**Reading a nanobody's interface with a rhodanese domain, one substitution at a time**

The target is a rhodanese domain-containing protein from Clostridiaceae, and the binder is a nanobody.

Target sequence: MIMNNSKVKNITSTEAKDLIHENSDTIILDVRTKGEYLSGHIPGAKLASLNLLPDDIDDFEEYKNKPIIIYCASGVRSKTAVNILLENGFSDIHHLYKGFSSWNFDIEK

Starting nanobody, numbered sequentially along the chain: DVQLQASGGGSVQAGGSLRLSCVASQNISDFFSMGWYRQVPGSQRERVALIGNRKITYAGSVEGRFTISRDNAKNSIYLQMNNLKPEDSAVYYCRALAEIFYWGQGTQVTVSS

Backbone model:
């Protein structure tokens, strides 16, 4: 499928930082493994590991209409996660398409 | 590229049972989830059952009547459909989530009253 999807925007790390700063409703989902998350993640990010996301997606129902930043290490796993979110009715998805590898700002442990 | 082959559809009287099978061309333990969906003409495809890494989820309309299962050794999932009703008549599709969603060809289930 090559059709444009208005519910998903690819964003840079700078755009992600700006969105977080400018919109207090922003939710950040880290779809990496727990070990990767504990080694360092974007401040305020919630762990939503890809291998369990299909099982656990209903836990995120309250965020469905909020701006969501979603990322993995390099952008590969998070593409799959974007598809899961779209299937489950998420409407404002911001994909950090170069992943945590591109994140040059503060980190949280 | 994942290929999925669904089978086991057919015609049955209301109250009867059918068992659908879906075999994958790759090791299904590598998928994030698999599931069964169904579609009647003119409607959107709806989820019937999903089997993930941690839990199984059913549509409310089939809960208690349908059972999804997985056999990793045969690279297959199954849908046991008991106490079938005319409203269960549809084309049933197997789906797998790997890097993207992959769909099988449908198998027709027809339930006569």
């Amino acid at each position: 499928m090559i059709m444009n999807n208005s519910k998903v925007k690819n964003i840079t790390s700078t755009e992600a930082k700006d969105l977080i700063h400018e919109n207090s409703d922003t939710i950040i989902l880290d779809v990496r493994t727990k070990g990767e998350y504990l080694s360092g993640h974007i401040p305020g990010a919630k762990l939503a590991s890809l291998n369990l996301l299909p099982d656990d997606i209903d836990d995120f129902e309250e965020y469905k209409n909020k701006p969501i930043i979603i990322y993995c290490a390099s952008g590969v796993r998070s593409k799959t996660a974007v598809n899961i979110l779209l299937e489950n009715g998420f409407s404002d998805i911001h994909h950090l398409y170069k992943g945590f590898s591109s994140w040059n700002f503060d980190i949280e442990k | 590229d994942v290929q999925l082959q669904a089978s086991g559809g057919g015609s049955v009287q209301a109250g009867g049972s059918l068992r659908l099978s879906c075999v994958a061309s790759q090791n299904i333990s590598d998928f994030f989830s698999m599931g069964w969906y169904r579609q009647v003409p003119g409607s959107q495809r709806e989820r019937v059952a999903l089997i993930g890494n941690r839990k199984i989820t059913y549509a409310g309309s089939v809960e208690g009547r349908f059972t999804i299962s997985r056999d990793n050794a045969k690279n297959s999932i199954y849908l046991q459909m008991n106490n079938l009703k005319p409203e269960d008549s549809a084309v049933y599709y197997c789906r797998a989530l790997a890097e993207i969603f992959y769909w099988g060809q449908g198998t027709q289930v027809t339930v006569s009253s």

Both the structures and the outcomes below are computed, not measured: each verdict on binding reflects how a structure prediction model scored the interface.

What happens if Glu99, in the nanobody's third hypervariable loop, becomes isoleucine? In the starting design, the backbone of Glu99 hydrogen-bonds to the target's Thr80. With E99I, the modelled interaction gets weaker, so the starting design remains the running best. The model cannot place Ile99 with confidence. Since the original bond came from the backbone, swapping the side chain does not directly explain the loss, and the contacts leave the cause open.

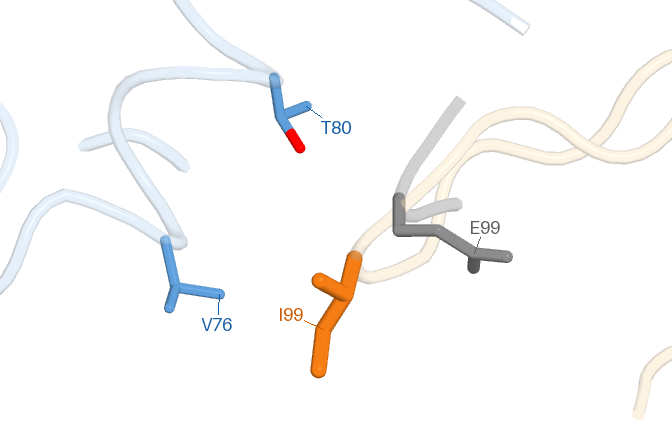
Close-up of E99I, with the old side chain in gray, the new one in orange and the target's Val76 and Thr80 in blue. Only one of the repeated predictions is pictured each time, with dashes for its possible hydrogen bonds; the text goes by what most predictions agree on, which may be fewer bonds.

Next, what does R54L do in the second hypervariable loop? Arg54 packs against the target's Leu52 and Asp55, forms a salt bridge with Asp56, and hydrogen-bonds to Asp55 through its backbone. The substitution is predicted to be strongly advantageous, and R54L is carried forward in the running best. Leu54 keeps the backbone bond and the packing on Asp55, but the salt bridge disappears, the pose shifts, and a few contacts made by Phe32, Asn53 and Leu97 drop out. A shorter contact list cannot explain a large gain. One possibility is that leucine is less costly to bury than a charged arginine.

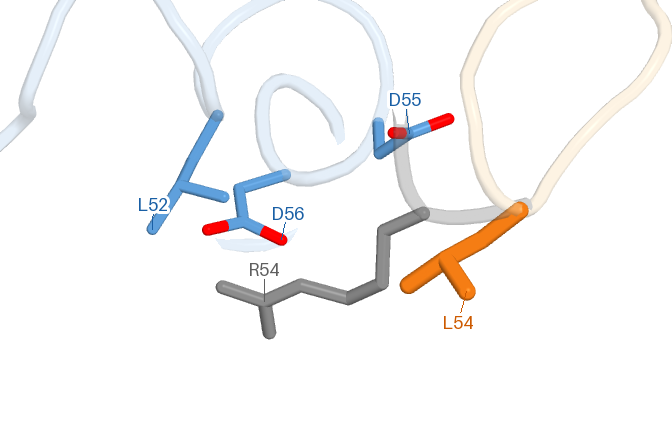
Close-up of R54L, with the target's Leu52, Asp55 and Asp56.

Can the aromatic residue at position 32, in the first hypervariable loop, take a hydroxyl group? Phe32 lies against the target's Leu50 and Asn51, and F32Y keeps the ring while adding that polar group. The modelled interaction gets stronger, and F32Y joins the running best. Tyr32 touches the same two residues after a small shift in pose. The preserved ring probably explains why the contacts survive, but no new bond appears to account for the improvement.

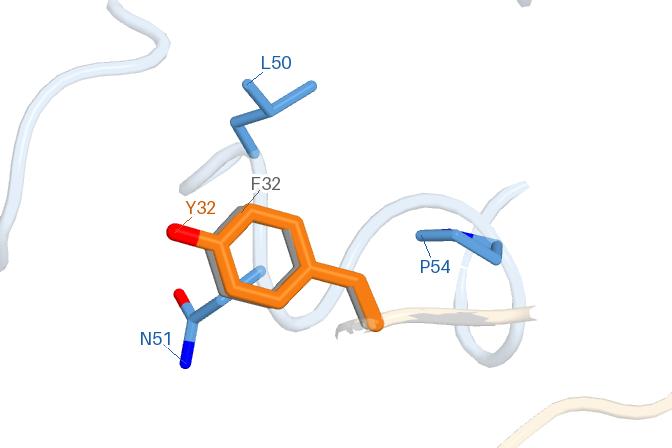
Close-up of F32Y, with the target's Leu50, Asn51 and Pro54.

What if two positions change together, T57K in the second loop and F101L in the third? Thr57 has no steady contact with the target, while Phe101 packs on the target's Thr80 and Asn83. The pair is predicted to be advantageous, and both substitutions are kept. Lys57 now forms a salt bridge with the target's Asp58, and Leu101 holds on to Thr80 and Asn83. Nearby, the binder's Leu97 trades a contact with Pro54 for contacts with Thr80 and Ile84. The new pairing of opposite charges may well help, but the two changes arrive together, so neither can claim the credit.

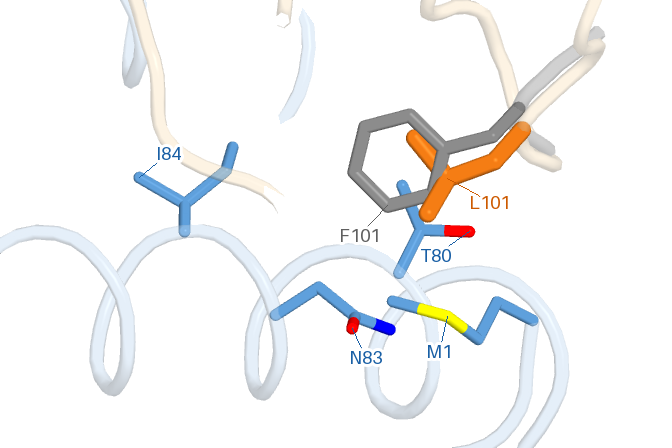
Close-up of F101L, with the target's Met1, Thr80, Asn83 and Ile84.

How does the interface respond to another pair, K55L and E99D? Lys55 is busy in the running best: its backbone hydrogen-bonds to the target's Asp55, its side chain bonds to the backbone of that same residue, and it packs there too. Glu99 packs on the target's Arg77 and keeps its backbone bond to Thr80. The double mutant is predicted to be severely damaging, and the running best is unchanged. The nanobody settles into a different pose, with Leu55 beside the target's Glu61 and Glu62 and the backbone of Asp99 bonded to that of Leu47. Losing lysine's positive charge near an acidic residue may contribute, but the two effects cannot be separated.

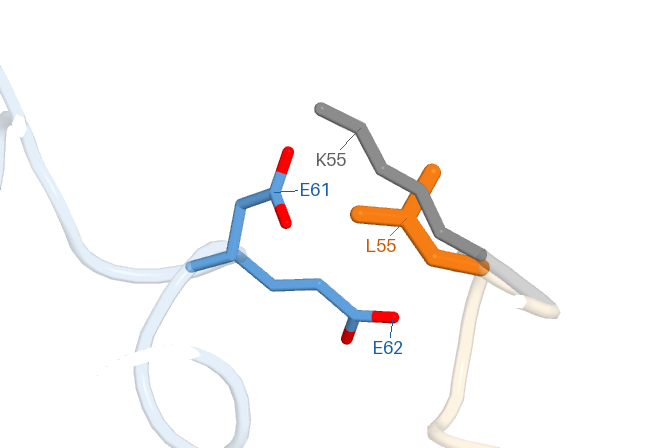
Close-up of K55L, with the old binder laid onto the new pose and the target's Glu61 and Glu62 shown.

Could Asn53, in the second loop, carry a negative charge instead? Its backbone hydrogen-bonds to the target's Asp55, and N53D changes only the side chain. The modelled interaction becomes much weaker, and the mutant is set aside. Asp53 still makes the backbone bond, so the listed contact is not what was lost. Repulsion between two negative charges, Asp53 on the binder and Asp55 on the target, is a likely reason.

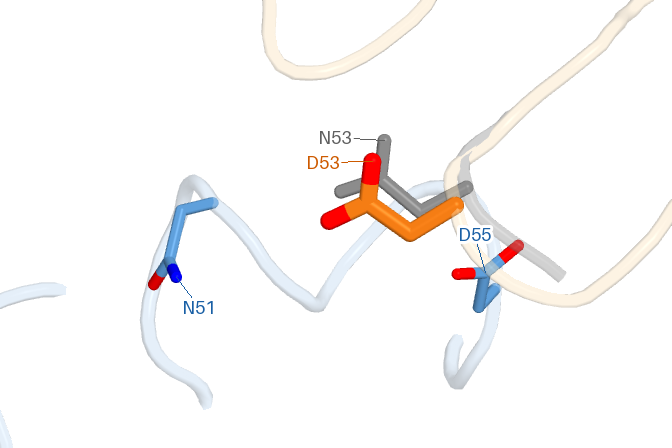
Close-up of N53D, with the target's Asn51 and Asp55.

Does Asp30, in the first loop, matter? It makes no steady contact with the target, and D30S replaces its charge with a small polar side chain. The substitution is predicted to be tolerated, with binding about the same, and the running best stays as it is. Ser30 makes no steady contact either, which fits a position that sits apart from the interface.

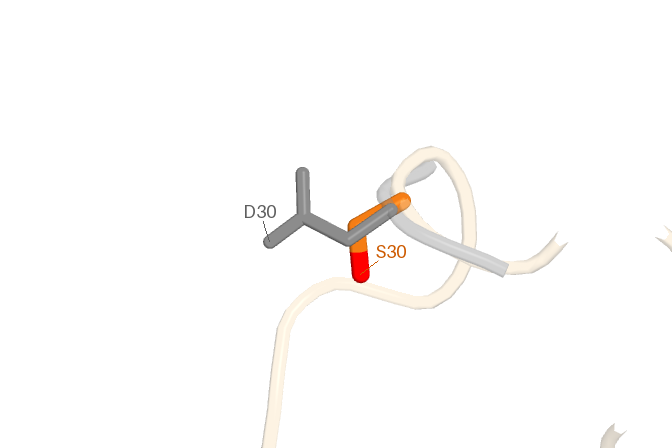
Close-up of D30S, where no target residue is near enough to be drawn.

What does Tyr32 contribute now? In the running best it packs on the target's Leu50, Asn51 and Pro54, and Y32N puts a smaller, polar side chain in its place. The predicted effect is heavily damaging, so tyrosine stays. Asn32 touches only Asn51. Several polar contacts form elsewhere, but Arg47 on the binder loses its salt bridge with the target's Glu87. The loss of the large aromatic surface is the simplest explanation.

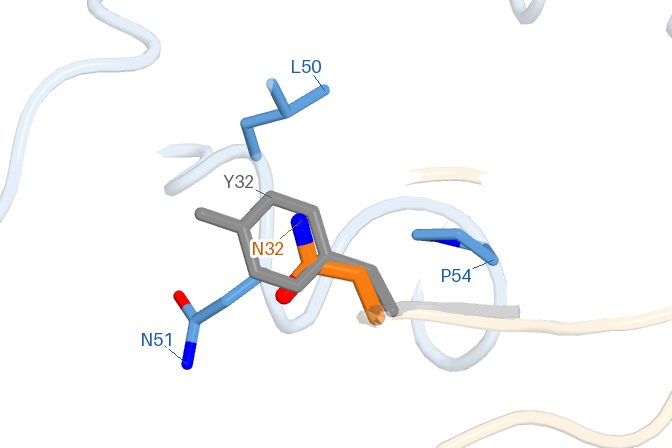
Close-up of Y32N, with the target's Leu50, Asn51 and Pro54.

Can asparagine do the job of Lys55? K55N keeps a polar side chain at the position that bonds to and packs on the target's Asp55, but it is shorter and uncharged. The modelled interaction gets weaker, and lysine is retained. Asn55 reproduces both hydrogen bonds, the one from its backbone and the one from its side chain, but not the packing. The missing positive charge probably matters too, given the acidic partner.

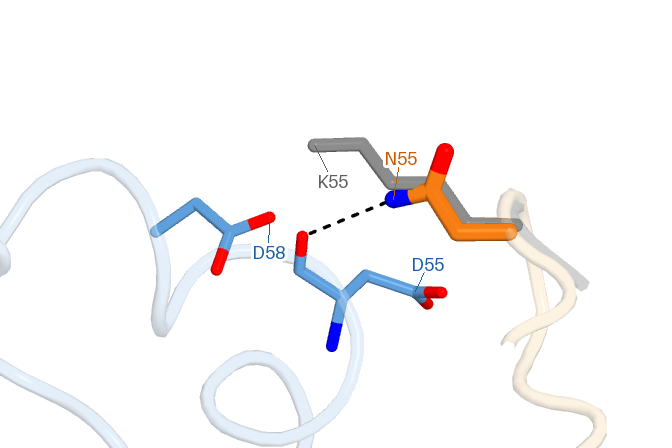
Close-up of K55N, with the target's Asp55 and Asp58.

How would a polar side chain fare at position 97, in the third loop? Leu97 packs on the target's Thr80 and Ile84, and L97Q offers glutamine there. Predicted binding falls sharply, and the running best holds. The model gives no trustworthy position for Gln97. A plausible reason is that a polar group is a poor match for a spot next to isoleucine.

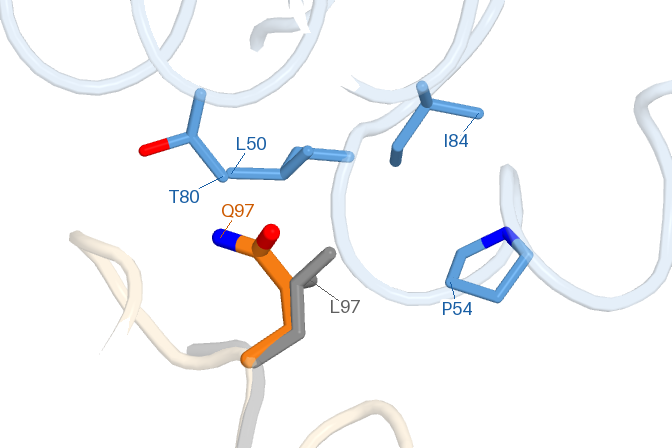
Close-up of L97Q, with the variant laid onto the earlier design's pose and the target's Leu50, Pro54, Thr80 and Ile84 shown.

What about a long, positively charged side chain at position 101? Leu101 sits against the target's Thr80 and Asn83, and L101R replaces it with arginine. This is predicted to be very damaging, and the mutant is not kept. Arg101 finds a salt bridge with the target's Asp56 and packs on Leu52, but only in a different pose. The attraction to an acidic residue seems not to make up for the binding arrangement that is lost.

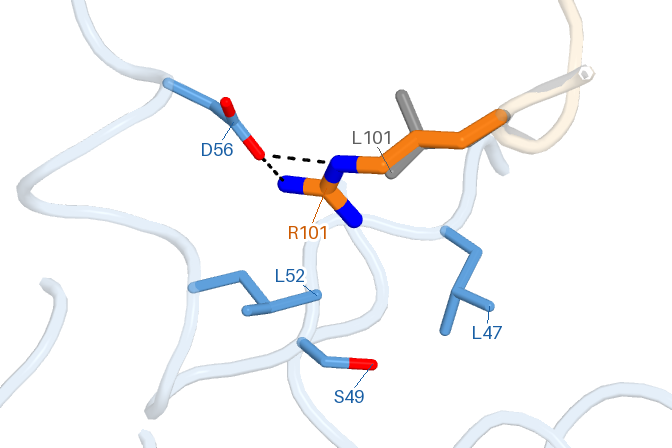
Close-up of L101R, with the old binder laid onto the new pose and the target's Leu47, Ser49, Leu52 and Asp56 shown.

Would a smaller polar residue suit position 53? Asn53 contacts the target's Asp55 through its backbone, and N53S keeps the site neutral. The modelled interaction weakens, though not as severely as with aspartate, and asparagine remains. Ser53 keeps the backbone bond and adds one from its side chain to the backbone of Asn51. The binder's Leu50, Leu54 and Lys57 also pick up contacts, while Arg47 loses its salt bridge with Glu87 and Leu97 loses Thr80. Those two losses may outweigh the gains, but the contacts do not settle it.

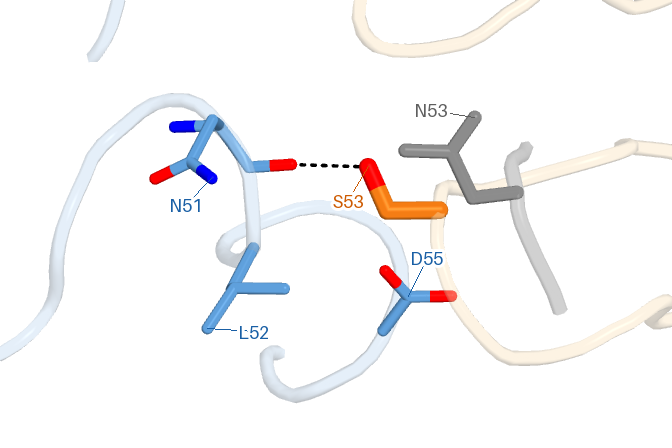
Close-up of N53S, with the target's Asn51, Leu52 and Asp55.

What if G52R and K57G are made together in the second loop? Gly52 only grazes the target's Asp55, while Lys57 holds the salt bridge with Asp58. The double mutant is predicted to bind far more weakly, and neither change is adopted. The model places neither new residue reliably. Removing Lys57 gives up a charge pairing, but the combination cannot show how much each change costs.

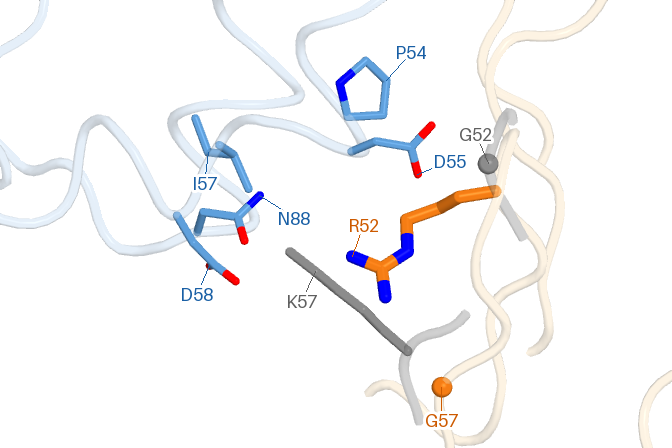
Close-up of G52R and K57G, with the target's Pro54, Asp55, Ile57, Asp58 and Asn88.

And G52R alongside L101P? Here the lightly placed Gly52 gains a long charged side chain, while Leu101, which packs on Thr80 and Asn83, becomes proline. The outcome is again a large predicted loss, and the running best stands. In a changed pose, Arg52 forms salt bridges with the target's Asp56 and Asp59 and also engages Asp55, while Pro101 has no steady contact. The new charge pairs do not rescue the design, and the blame cannot be divided between the two substitutions.

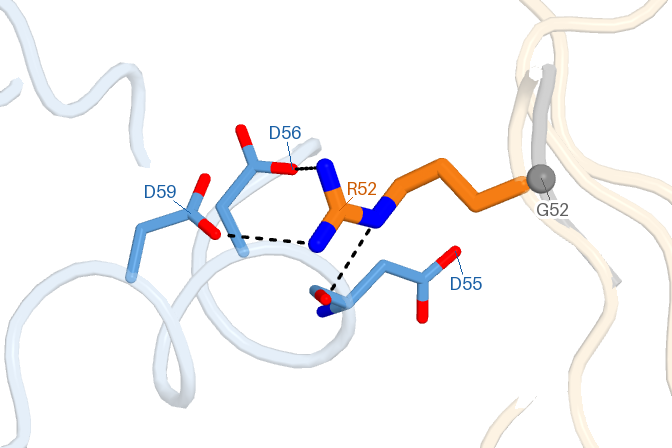
Close-up of G52R, with the old binder laid onto the new pose and the target's Asp55, Asp56 and Asp59 shown.

Is there room for just a small side chain at position 52? G52S tests this alone, where glycine makes only slight contact with Asp55. The substitution is predicted to be damaging, to a moderate degree, and glycine stays. Ser52 gains a hydrogen bond to Asp55, but the backbone bonds from Asn53 and Leu54 to that residue vanish, as does Ser33's contact with Pro54. Even this small addition appears to disturb the neighboring contacts.

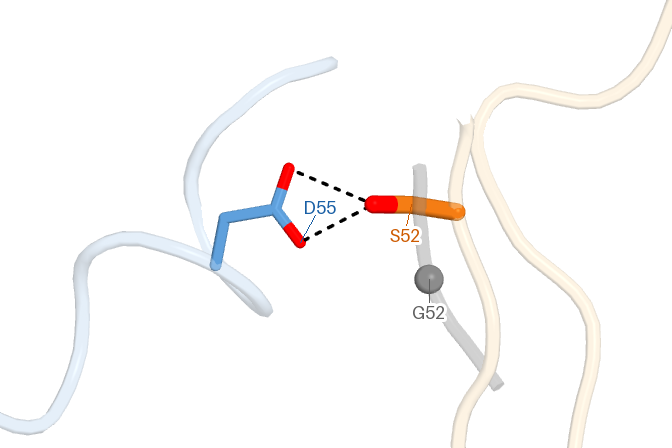
Close-up of G52S, with the target's Asp55.

Does a lone lysine do better at that glycine? G52K puts a positive charge beside the target's acidic stretch, where Gly52 had little contact. Predicted binding drops by a wide margin, and the mutant is rejected. Lys52 forms salt bridges with Asp56 and Asp59 and bonds to the backbone of Asp55, yet the whole pose is different. Favorable charge pairing seems insufficient when a bulky side chain displaces the original arrangement.

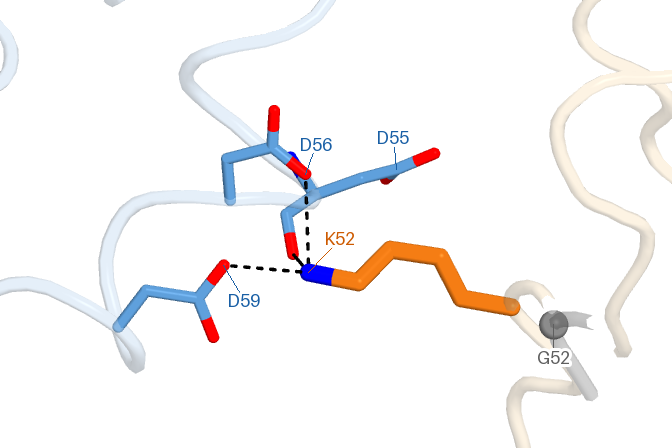
Close-up of G52K, with the old binder laid onto the new pose and the target's Asp55, Asp56 and Asp59 shown.

Can threonine stand in for Tyr32, which covers the target's Leu50, Asn51 and Pro54? Y32T removes the ring and leaves a small side chain. The model expects a severe loss of binding, and tyrosine is kept. Thr32 has no confident placement. As with asparagine, the missing aromatic surface is the likely problem.

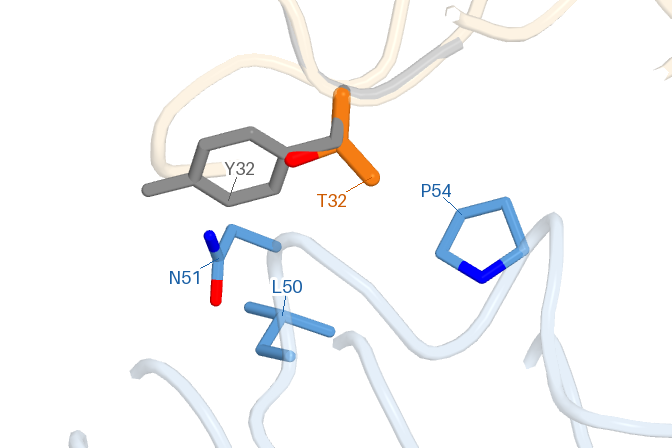
Close-up of Y32T, with the variant laid onto the earlier design's pose and the target's Leu50, Asn51 and Pro54 shown.

Finally, would a larger, aromatic side chain improve on Leu97 against Thr80 and Ile84? L97Y provides one. The modelled interaction is much weaker, and leucine keeps its place. Tyr97 still packs on both residues and adds Pro54, so contact count is no guide here. Its extra bulk may fit poorly, though the contacts do not prove it.

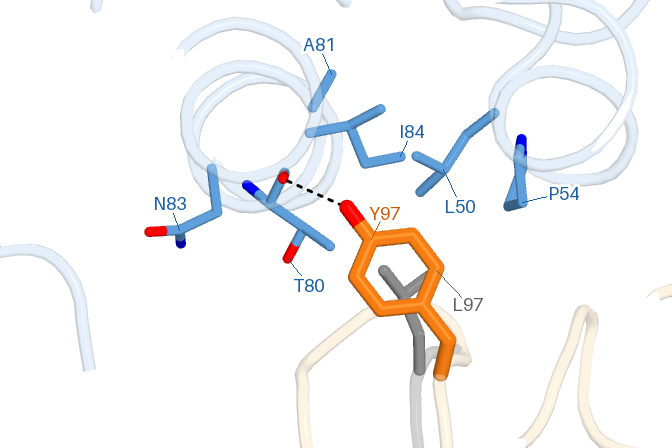
Close-up of L97Y, with the target's Leu50, Pro54, Thr80, Ala81, Asn83 and Ile84.

The overall best design therefore carries R54L, F32Y, T57K and F101L, and its predicted binding is far stronger than the starting design's.

Final nanobody: DVQLQASGGGSVQAGGSLRLSCVASQNISDFYSMGWYRQVPGSQRERVALIGNLKIKYAGSVEGRFTISRDNAKNSIYLQMNNLKPEDSAVYYCRALAEILYWGQGTQVTVSS

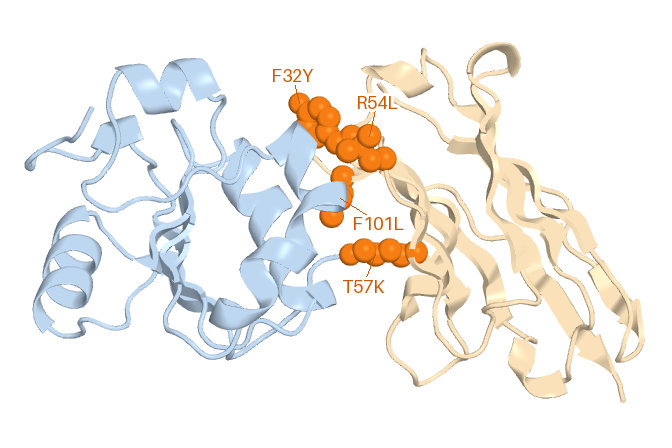
The whole final complex, with the target in pale blue, the binder in pale orange and the side chains that differ from the start as orange spheres.

What does this target want from a binder? The predictions favor an aromatic residue at position 32, over the target's Leu50, Asn51 and Pro54: tyrosine scores better than phenylalanine, and small side chains fare badly. At position 97 they favor leucine against Thr80 and Ile84, not polar glutamine or bulkier tyrosine. Leucine also serves well at 101, where arginine is strongly disfavored; proline was seen only with another change.

Around the target's Asp55, the second loop seems to need a precise fit. The predictions favor glycine at 52, neutral asparagine at 53, leucine at 54 and lysine at 55. A negative charge at 53 looks especially harmful, and side chains at 52 cost binding even when they find acidic partners. Lysine at 57 pairs with Asp58, but its own contribution was never isolated. Glutamate at 99 is also favored over isoleucine, for reasons the contacts leave unclear.

Tyr37, Arg47 and Arg95 on the binder all engage the target's Glu87 in the final model. They were never varied, so keeping them is a sensible default, not a tested rule. The broader lesson is that a new salt bridge or an extra contact is not enough: the predictions favor changes that leave the rest of the interface in place.